The target was a DUF1798 family protein from Bacillales. Its binding site spanned helices and adjoining loops, with a patch of aromatic and aliphatic side chains bordered by charged ones.

Target sequence: MVNENSLLQMTELLLEYVEISDSRYKKAKELGEKGDFYNEVKPFADDVKSINDRWKEEAREWISIHKPRNLYSQQIESAAEHIEMVSIQAFFPETSRTRFINYVNSAVYVLKQLMILLSEEKKGT

The starting minibinder had 67 residues in two helices: MSSEELKEEIKQLKDDIENLEERIPELIRVYERSKGNPSDETLIAILRVLFEMLEETKEELKEVEKQ

Backbone model:
């Protein structure tokens, strides 16, 4: 059984990480400065990955149980990939602006959709 | 939209490719030196993302150069 409070908390945290990634990317691009590998890139990527991997597993399980009409497991898998990508790409000025923004928007859509579904379930309880 | 804008875009893409081609080997050396026992999944993910960025940037350069 999926703990819905834990899943909601991880979803909210990943949304925050994606927003942090977006903000950091703007700094990297504006200043032309890459992130420091040991002090920024790897520690942030580690933090995101530890939550993202658990989130992906628990979100997919929640969907298999509740079978919502508007969110599918493949969207969770794609969002997890995009979250990982943006959490790393954010530190590199060489990242395409268009592709980065597309990955951010795609991840945010899925995260917000799941938050809505989880909030509706919590309210109904 | 000008010839100058196109030349600047090509120059930027070439600079990005050059920078990525320097970053990737540096990180491979970090991974090899830090690899004491189990693989570091985060380092592998970072390398995968950089390789994908390099390939995407090369594809974009080819597309711009056809214009």

Binder helix 1 lay against target K34, F37, F92 and E94, while helix 2 ran from target D46 past I88 to R99. All structures and outcomes here were predictions from modelled interfaces, not measurements. Each design was made from, and compared with, the best one so far, called the template. Residues belong to the binder unless assigned to the target.

## Design 1

In D16N/E18K/L27G/T42A, three swaps reached the interface. D16 had touched target E94, L27 target F37, and T42 target A45 and D46, hydrogen-bonding to the latter. Predicted affinity held about level, and the template stayed.

A42 lost the hydrogen bond and G27 only grazed target F37, but E26 picked up that ring and a salt bridge to target K34. These gains may have offset the losses.

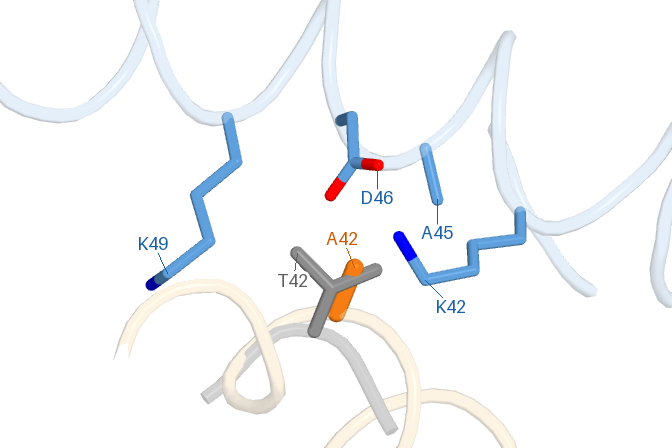
T42A is shown with the old side chain gray, the new one orange, and target K42, A45, D46 and K49 blue. Each close-up shows one of several predicted models, with close polar atoms joined by dashes; the discussion ignores those that don't recur across predictions.

## Design 2

E41K/T42A/V49T/E56Q altered helix 2. E41 had touched target K49, T42 target A45 and D46, V49 target M85, I88 and Q89, and E56 target R99 and Y103. Predicted affinity fell.

Hydrogen bonds to target D46 and Y103 disappeared, as did position 49's contact with target M85. Any of these losses could have contributed.

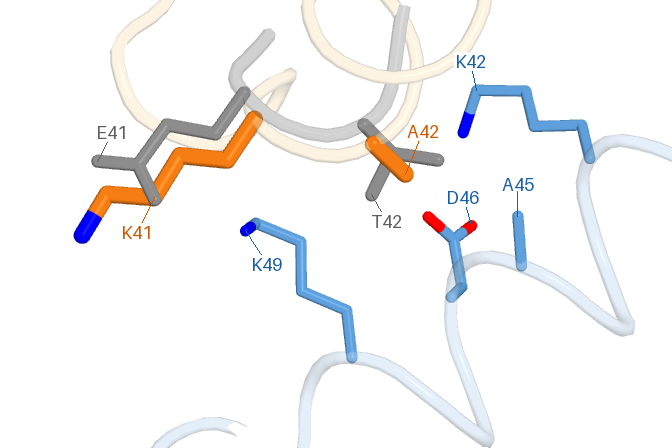
T42A and E41K appear beside target K42, A45, D46 and K49.

## Design 3

Next came R23L/L43W/I46A/E56A. R23 had formed a salt bridge with target E94, L43 and I46 had both met target F37, and E56 had reached target R99 and Y103. There was little change in predicted affinity, and the swaps were not kept.

A46 retained only target I88. L23 gave up the salt bridge but also removed a positive charge beside target K34, which perhaps compensated.

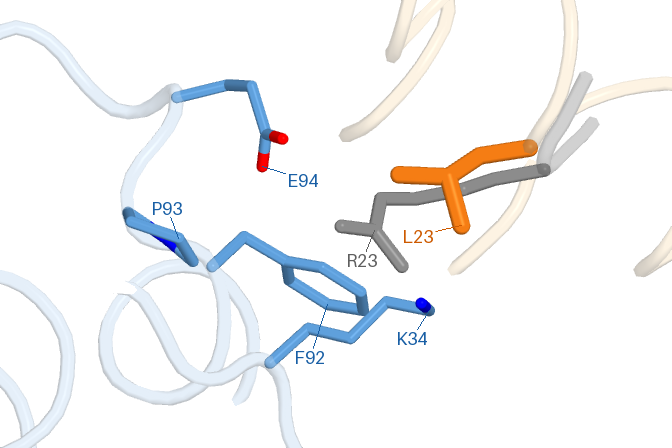
R23L is drawn with target K34, F92, P93 and E94.

## Design 4

D16N alone neutralized a helix 1 aspartate resting against target E94. Predicted affinity barely moved, leaving the template in place.

N16 kept the same contact, suggesting that charge mattered little here.

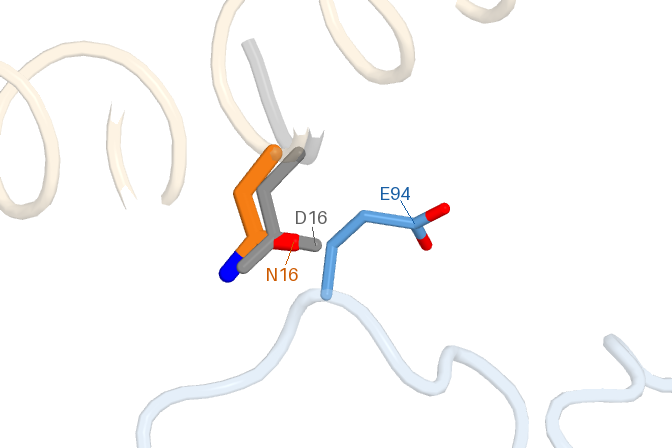
D16N sits next to target E94.

## Design 5

D16S/L27H/E52D/E60I changed both helices. D16 had touched target E94 and L27 target F37, while E52 had brushed target M85 and E60 had paired with target R99. Predicted affinity fell sharply.

S16 and H27 kept their partners, but D52 and I60 had no stable ones, and V49 and M53 each lost some packing. A loosened helix 2 was one plausible cause, and a more polar neighbor for target F37 another.

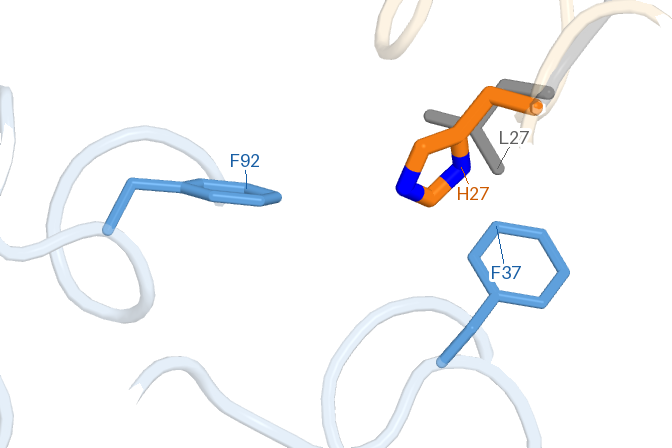
L27H is shown near target F37 and F92.

## Design 6

T42A by itself shortened the threonine early in helix 2 that lay against target A45 and hydrogen-bonded to target D46. The result was a fall in predicted affinity.

Alanine kept both neighbors but had no hydroxyl to offer the carboxylate. That bond probably helped, although design 1 showed that its loss could be absorbed alongside other swaps.

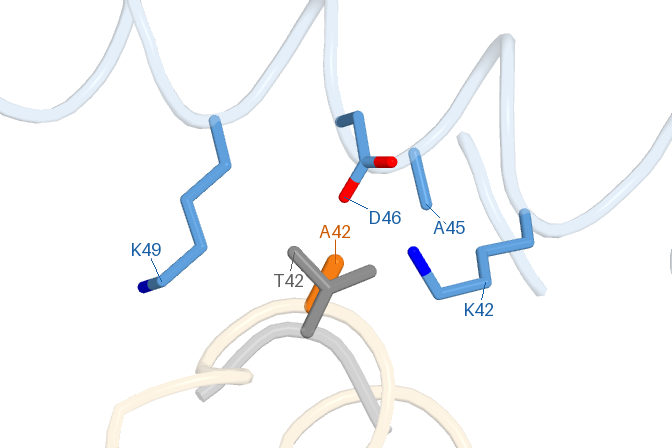
T42A appears with target K42, A45, D46 and K49.

## Design 7

In D16N/L20N/I46R/E52Q, the first two positions had touched target E94, I46 had nestled among target F37, A45 and I88, and E52 had skimmed target M85. Predicted affinity dropped steeply.

The binder could not be placed reliably, so no new contacts could be read. Arginine in a hydrophobic hollow was a likely culprit, because burying a charge strips it of water, but that swap was not isolated.

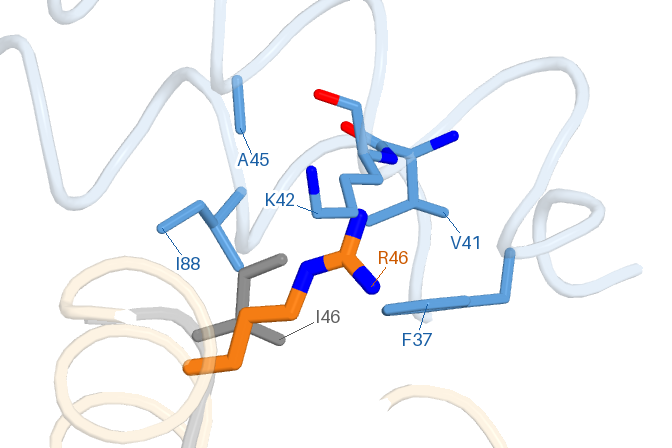
I46R, laid onto the template's pose, is shown among target F37, V41, K42, A45 and I88.

## Design 8

R23M/E41A/T42M/L50K replaced R23 by target E94, E41 by target K49, T42 by target D46 and L50 by target F92, each at a point of contact. A large fall in predicted affinity followed.

No dependable binding arrangement emerged. Lysine may have suited the aromatic patch poorly, and methionine could not supply threonine's hydrogen bond, but their effects could not be separated.

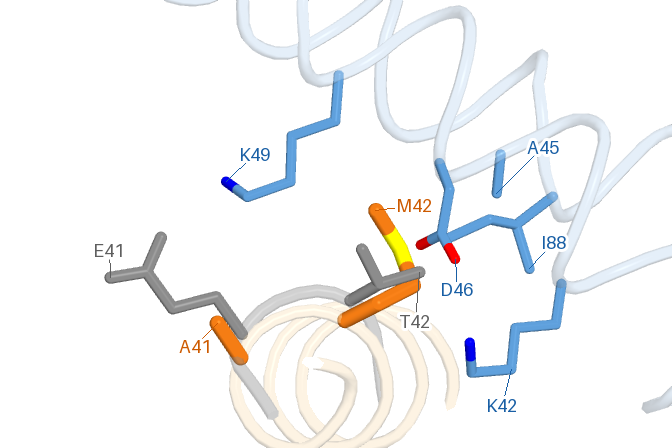
T42M and E41A are drawn with target K42, A45, D46, K49 and I88.

## Design 9

The swaps here were L20W/D40Y/T42Q/I46S. L20 had touched target E94, loop residue D40 had paired with target K42, T42 had bonded to target D46, and I46 had occupied the hydrophobic patch. Predicted affinity fell far below the template's.

The binder docked differently, with W20 near target F37, Q42 by target T95 and S96, and S46 on target F92. These contacts apparently made a poor substitute for the original fit.

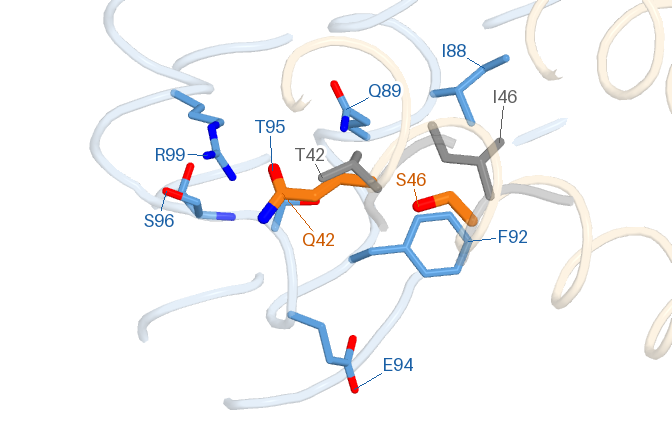
T42Q and I46S appear near target F92, T95 and S96, with the old binder laid onto the new pose.

## Design 10

R23H replaced the helix 1 arginine that touched target F92 and paired with target E94 while lying close to the positive target K34. Predicted affinity rose, and this design became the template.

H23 touched all three and hydrogen-bonded to target E94. Nearby, E26 gained a salt bridge to target K34 and contact with target F37. A compact, mostly neutral ring probably eased repulsion while preserving a polar link, which leucine in design 3 could not provide.

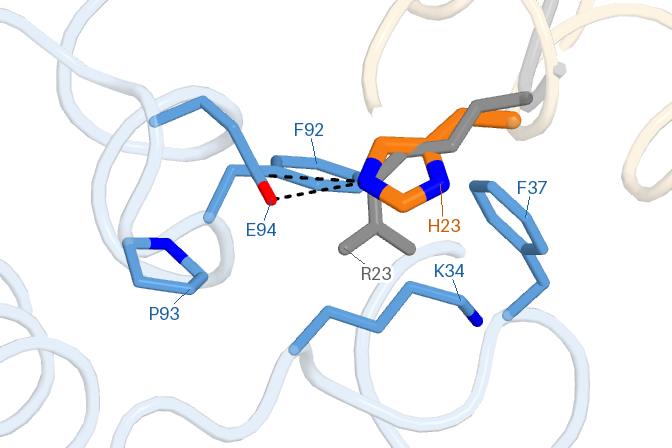
R23H is shown among target K34, F37, F92, P93 and E94.

## Design 11

E26D/L27F/L50R/E52I centered on the aromatic patch. E26, L27 and L50 had all touched target F37, with E26 also reaching target K34 and L50 target F92, while E52 had grazed target M85. Predicted affinity fell heavily.

D26 lost its partners, and although R50 paired with target E94, H23 lost target K34 and F92. The new salt bridge may have come at the cost of the surrounding packing.

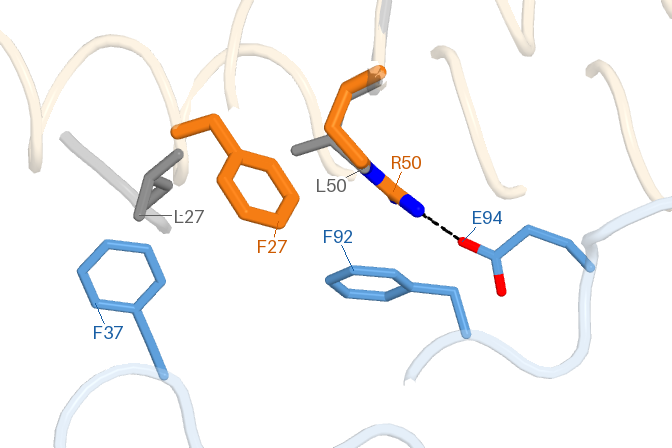
L50R and L27F appear beside target F37, F92 and E94.

## Design 12

Before L27E/E41D/V49I/E52L, L27 had touched target F37, E41 had paired with target K49, V49 had met target M85, I88 and Q89, and E52 had brushed target M85. The fall in predicted affinity was large.

I49 and L52 added packing, but D41 scarcely reached target K49, and E27 put a carboxylate against target F37, which E26 and L50 no longer touched. Those costs seemingly outweighed the added contact.

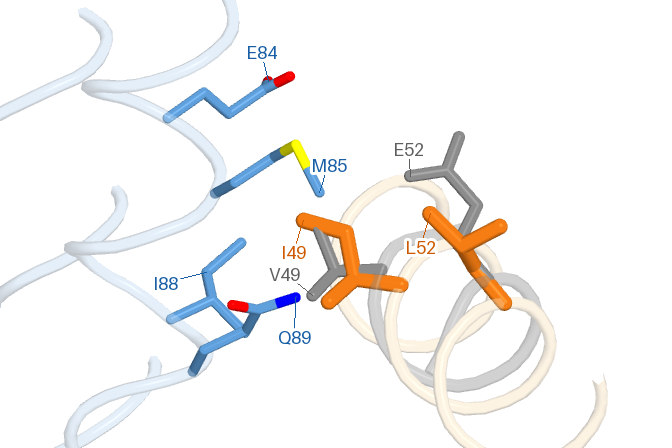
V49I and E52L are drawn with target E84, M85, I88 and Q89.

## Design 13

D16E/E41Q/I46E/R48Y followed. D16 had touched target E94, E41 and R48 had formed salt bridges with target K49 and E84, and I46 had sat among target F37, V41, K42 and I88. Predicted affinity plunged.

The modelled complex was too uncertain to interpret. As in design 7, a charge at position 46 was a reasonable suspect, though removing two salt-bridging side chains could also have mattered.

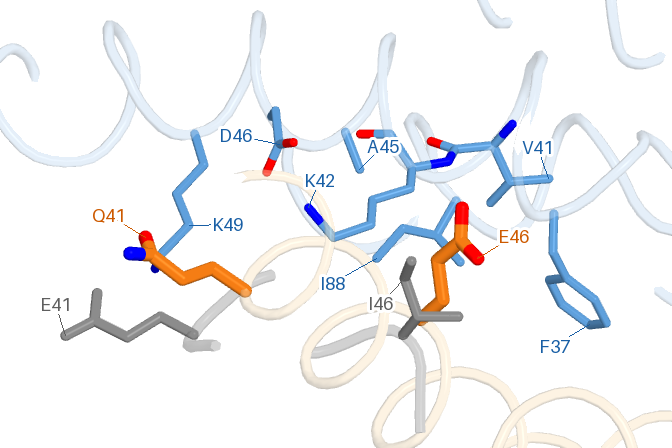
I46E and E41Q, laid onto the template's pose, appear near target F37, V41, K42, K49 and I88.

## Design 14

In D15K/V30I/E41K/V64A, V30 had touched target F37 and Y38 and E41 had paired with target K49, while the other two had no lasting partners. Predicted affinity stayed much the same, so the template was retained.

I30 kept both rings, and K41 still lay against target K49 without the salt bridge. That pairing therefore seemed dispensable in this combination.

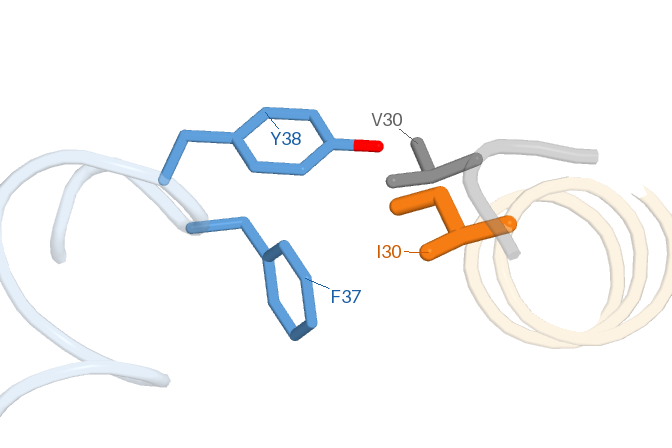
V30I is shown by target F37 and Y38, with the old binder laid onto the new pose.

## Design 15

H23Y/V30I/K35G/E60D came next. H23 had touched target K34, F92 and E94, V30 target F37 and Y38, and E60 target R99, while loop residue K35 had no regular partner. Predicted affinity rose, and all four swaps entered the template.

Y23 kept histidine's contacts, including the hydrogen bond to target E94, and also reached target F37. I30 and D60 preserved existing interactions, and G35 made none. The larger ring offered the most visible explanation, but no design tested it alone.

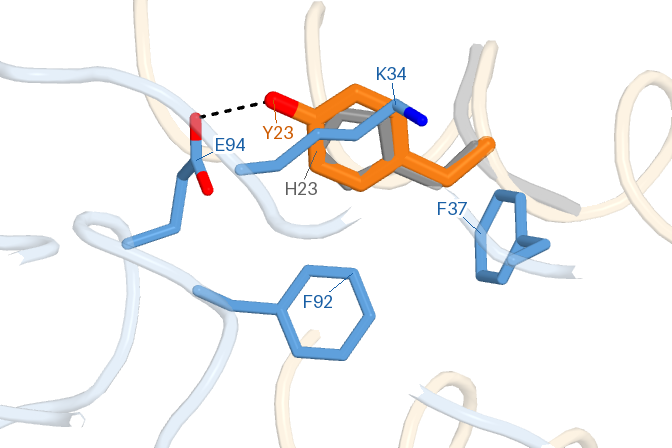
H23Y appears among target K34, F37, F92 and E94.

## Design 16

E56D shortened a helix 2 glutamate lying against target R99. Predicted affinity was essentially unchanged, and the swap was dropped.

D56 formed a salt bridge with target R99, while I30 lost target Y38. With D60 already paired to that arginine, a second acid may have added little.

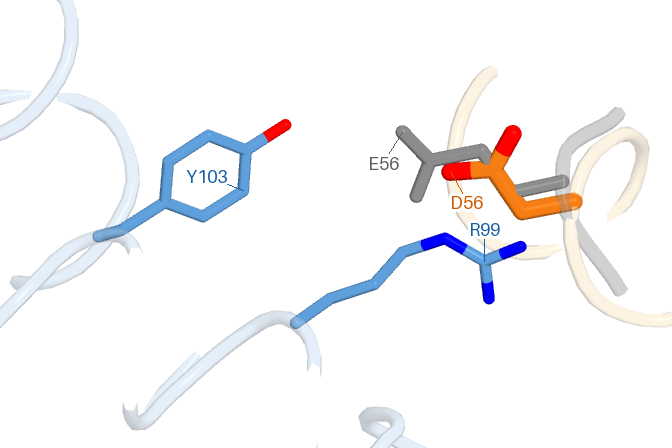
E56D is drawn with target R99 and Y103.

## Design 17

V49T put a hydroxyl where valine had touched target M85 and I88. No clear shift in predicted affinity resulted, and valine stayed.

T49 kept target I88 and traded target M85 for Q89. Threonine's similar branched shape probably let it fill the same space.

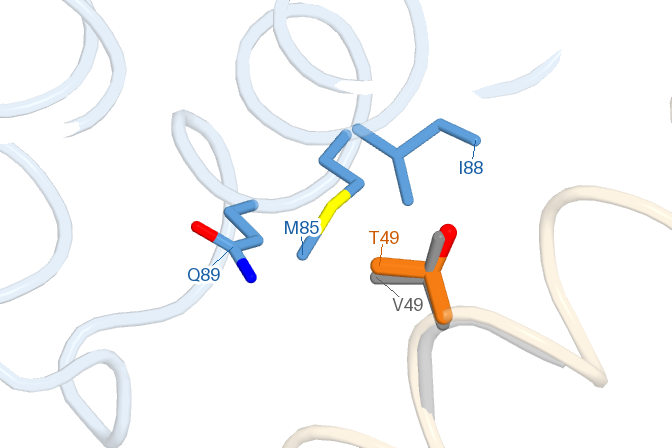
V49T sits beside target M85, I88 and Q89.

## Design 18

In Y23F/Y31S/E56Q/D60E, Y23 had spanned target K34, F37, F92 and E94, Y31 had lacked a stable partner, and E56 and D60 had met target R99. Predicted affinity fell.

F23 held only target K34 and F92, and N19 also lost its hydrogen bond to target E94. Since Q56 and E60 still engaged target R99, the missing hydroxyl at position 23 was a likely, though unproven, cause.

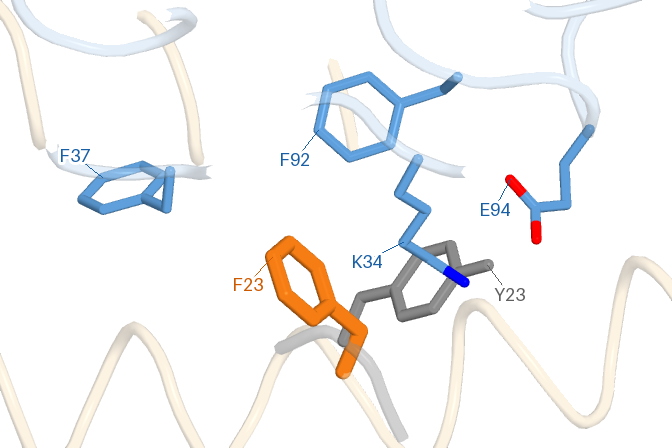
Y23F is shown with target K34, F37, F92 and E94.

## Design 19

Y23P/L27I/Y31F/S34D was confined to helix 1. Y23 had linked the aromatic patch to target E94, L27 had touched target F37, S34 had skimmed target Y38, and Y31 had no steady partner. This combination lowered predicted affinity.

I27 kept target F37, but P23 touched only target K34, and the hydrogen bonds from positions 19 and 23 to target E94 vanished. Proline lacks both an aromatic ring and a donor, and it may also have distorted the helix.

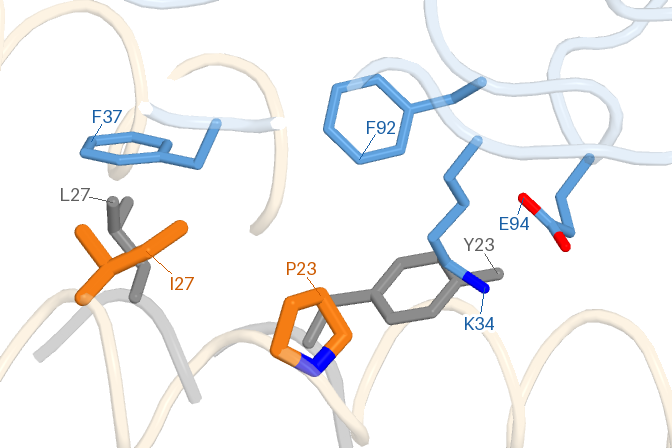
Y23P and L27I appear near target K34, F37, F92 and E94.

## The resulting binder

Design 15 was the best overall, with higher predicted affinity than the start, from which it differed by R23Y/V30I/K35G/E60D.

Final sequence: MSSEELKEEIKQLKDDIENLEEYIPELIRIYERSGGNPSDETLIAILRVLFEMLEETKEDLKEVEKQ

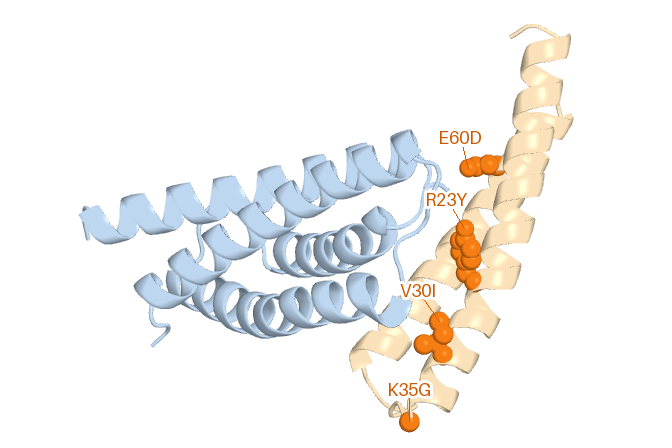
The whole complex shows the target in pale blue, the binder in pale orange, and side chains changed from the start as orange spheres.

## What the target wanted

The predictions favored a ring able to donate a hydrogen bond at binder position 23, with tyrosine touching target K34, F37 and F92 while bonding to target E94. They also favored nonpolar side chains at 27, 30, 46 and 50, covering target F37, Y38, V41, I88 and F92. M53 extended that packing, and position 49 accepted either valine or threonine.

Around this core, the favored design matched polar partners: T42 with target D46, N19 with target E94, E26 with target K34, D40 with target K42, R48 with target E84, and an acid at 60 with target R99. Of these, only T42 was tested alone.

The predictions argued against charges at 27, 46 or 50 and against losing the donor at 23, although that evidence came from combined swaps. Extra salt bridges or packing at the rim did not make up for a disturbed hydrophobic center.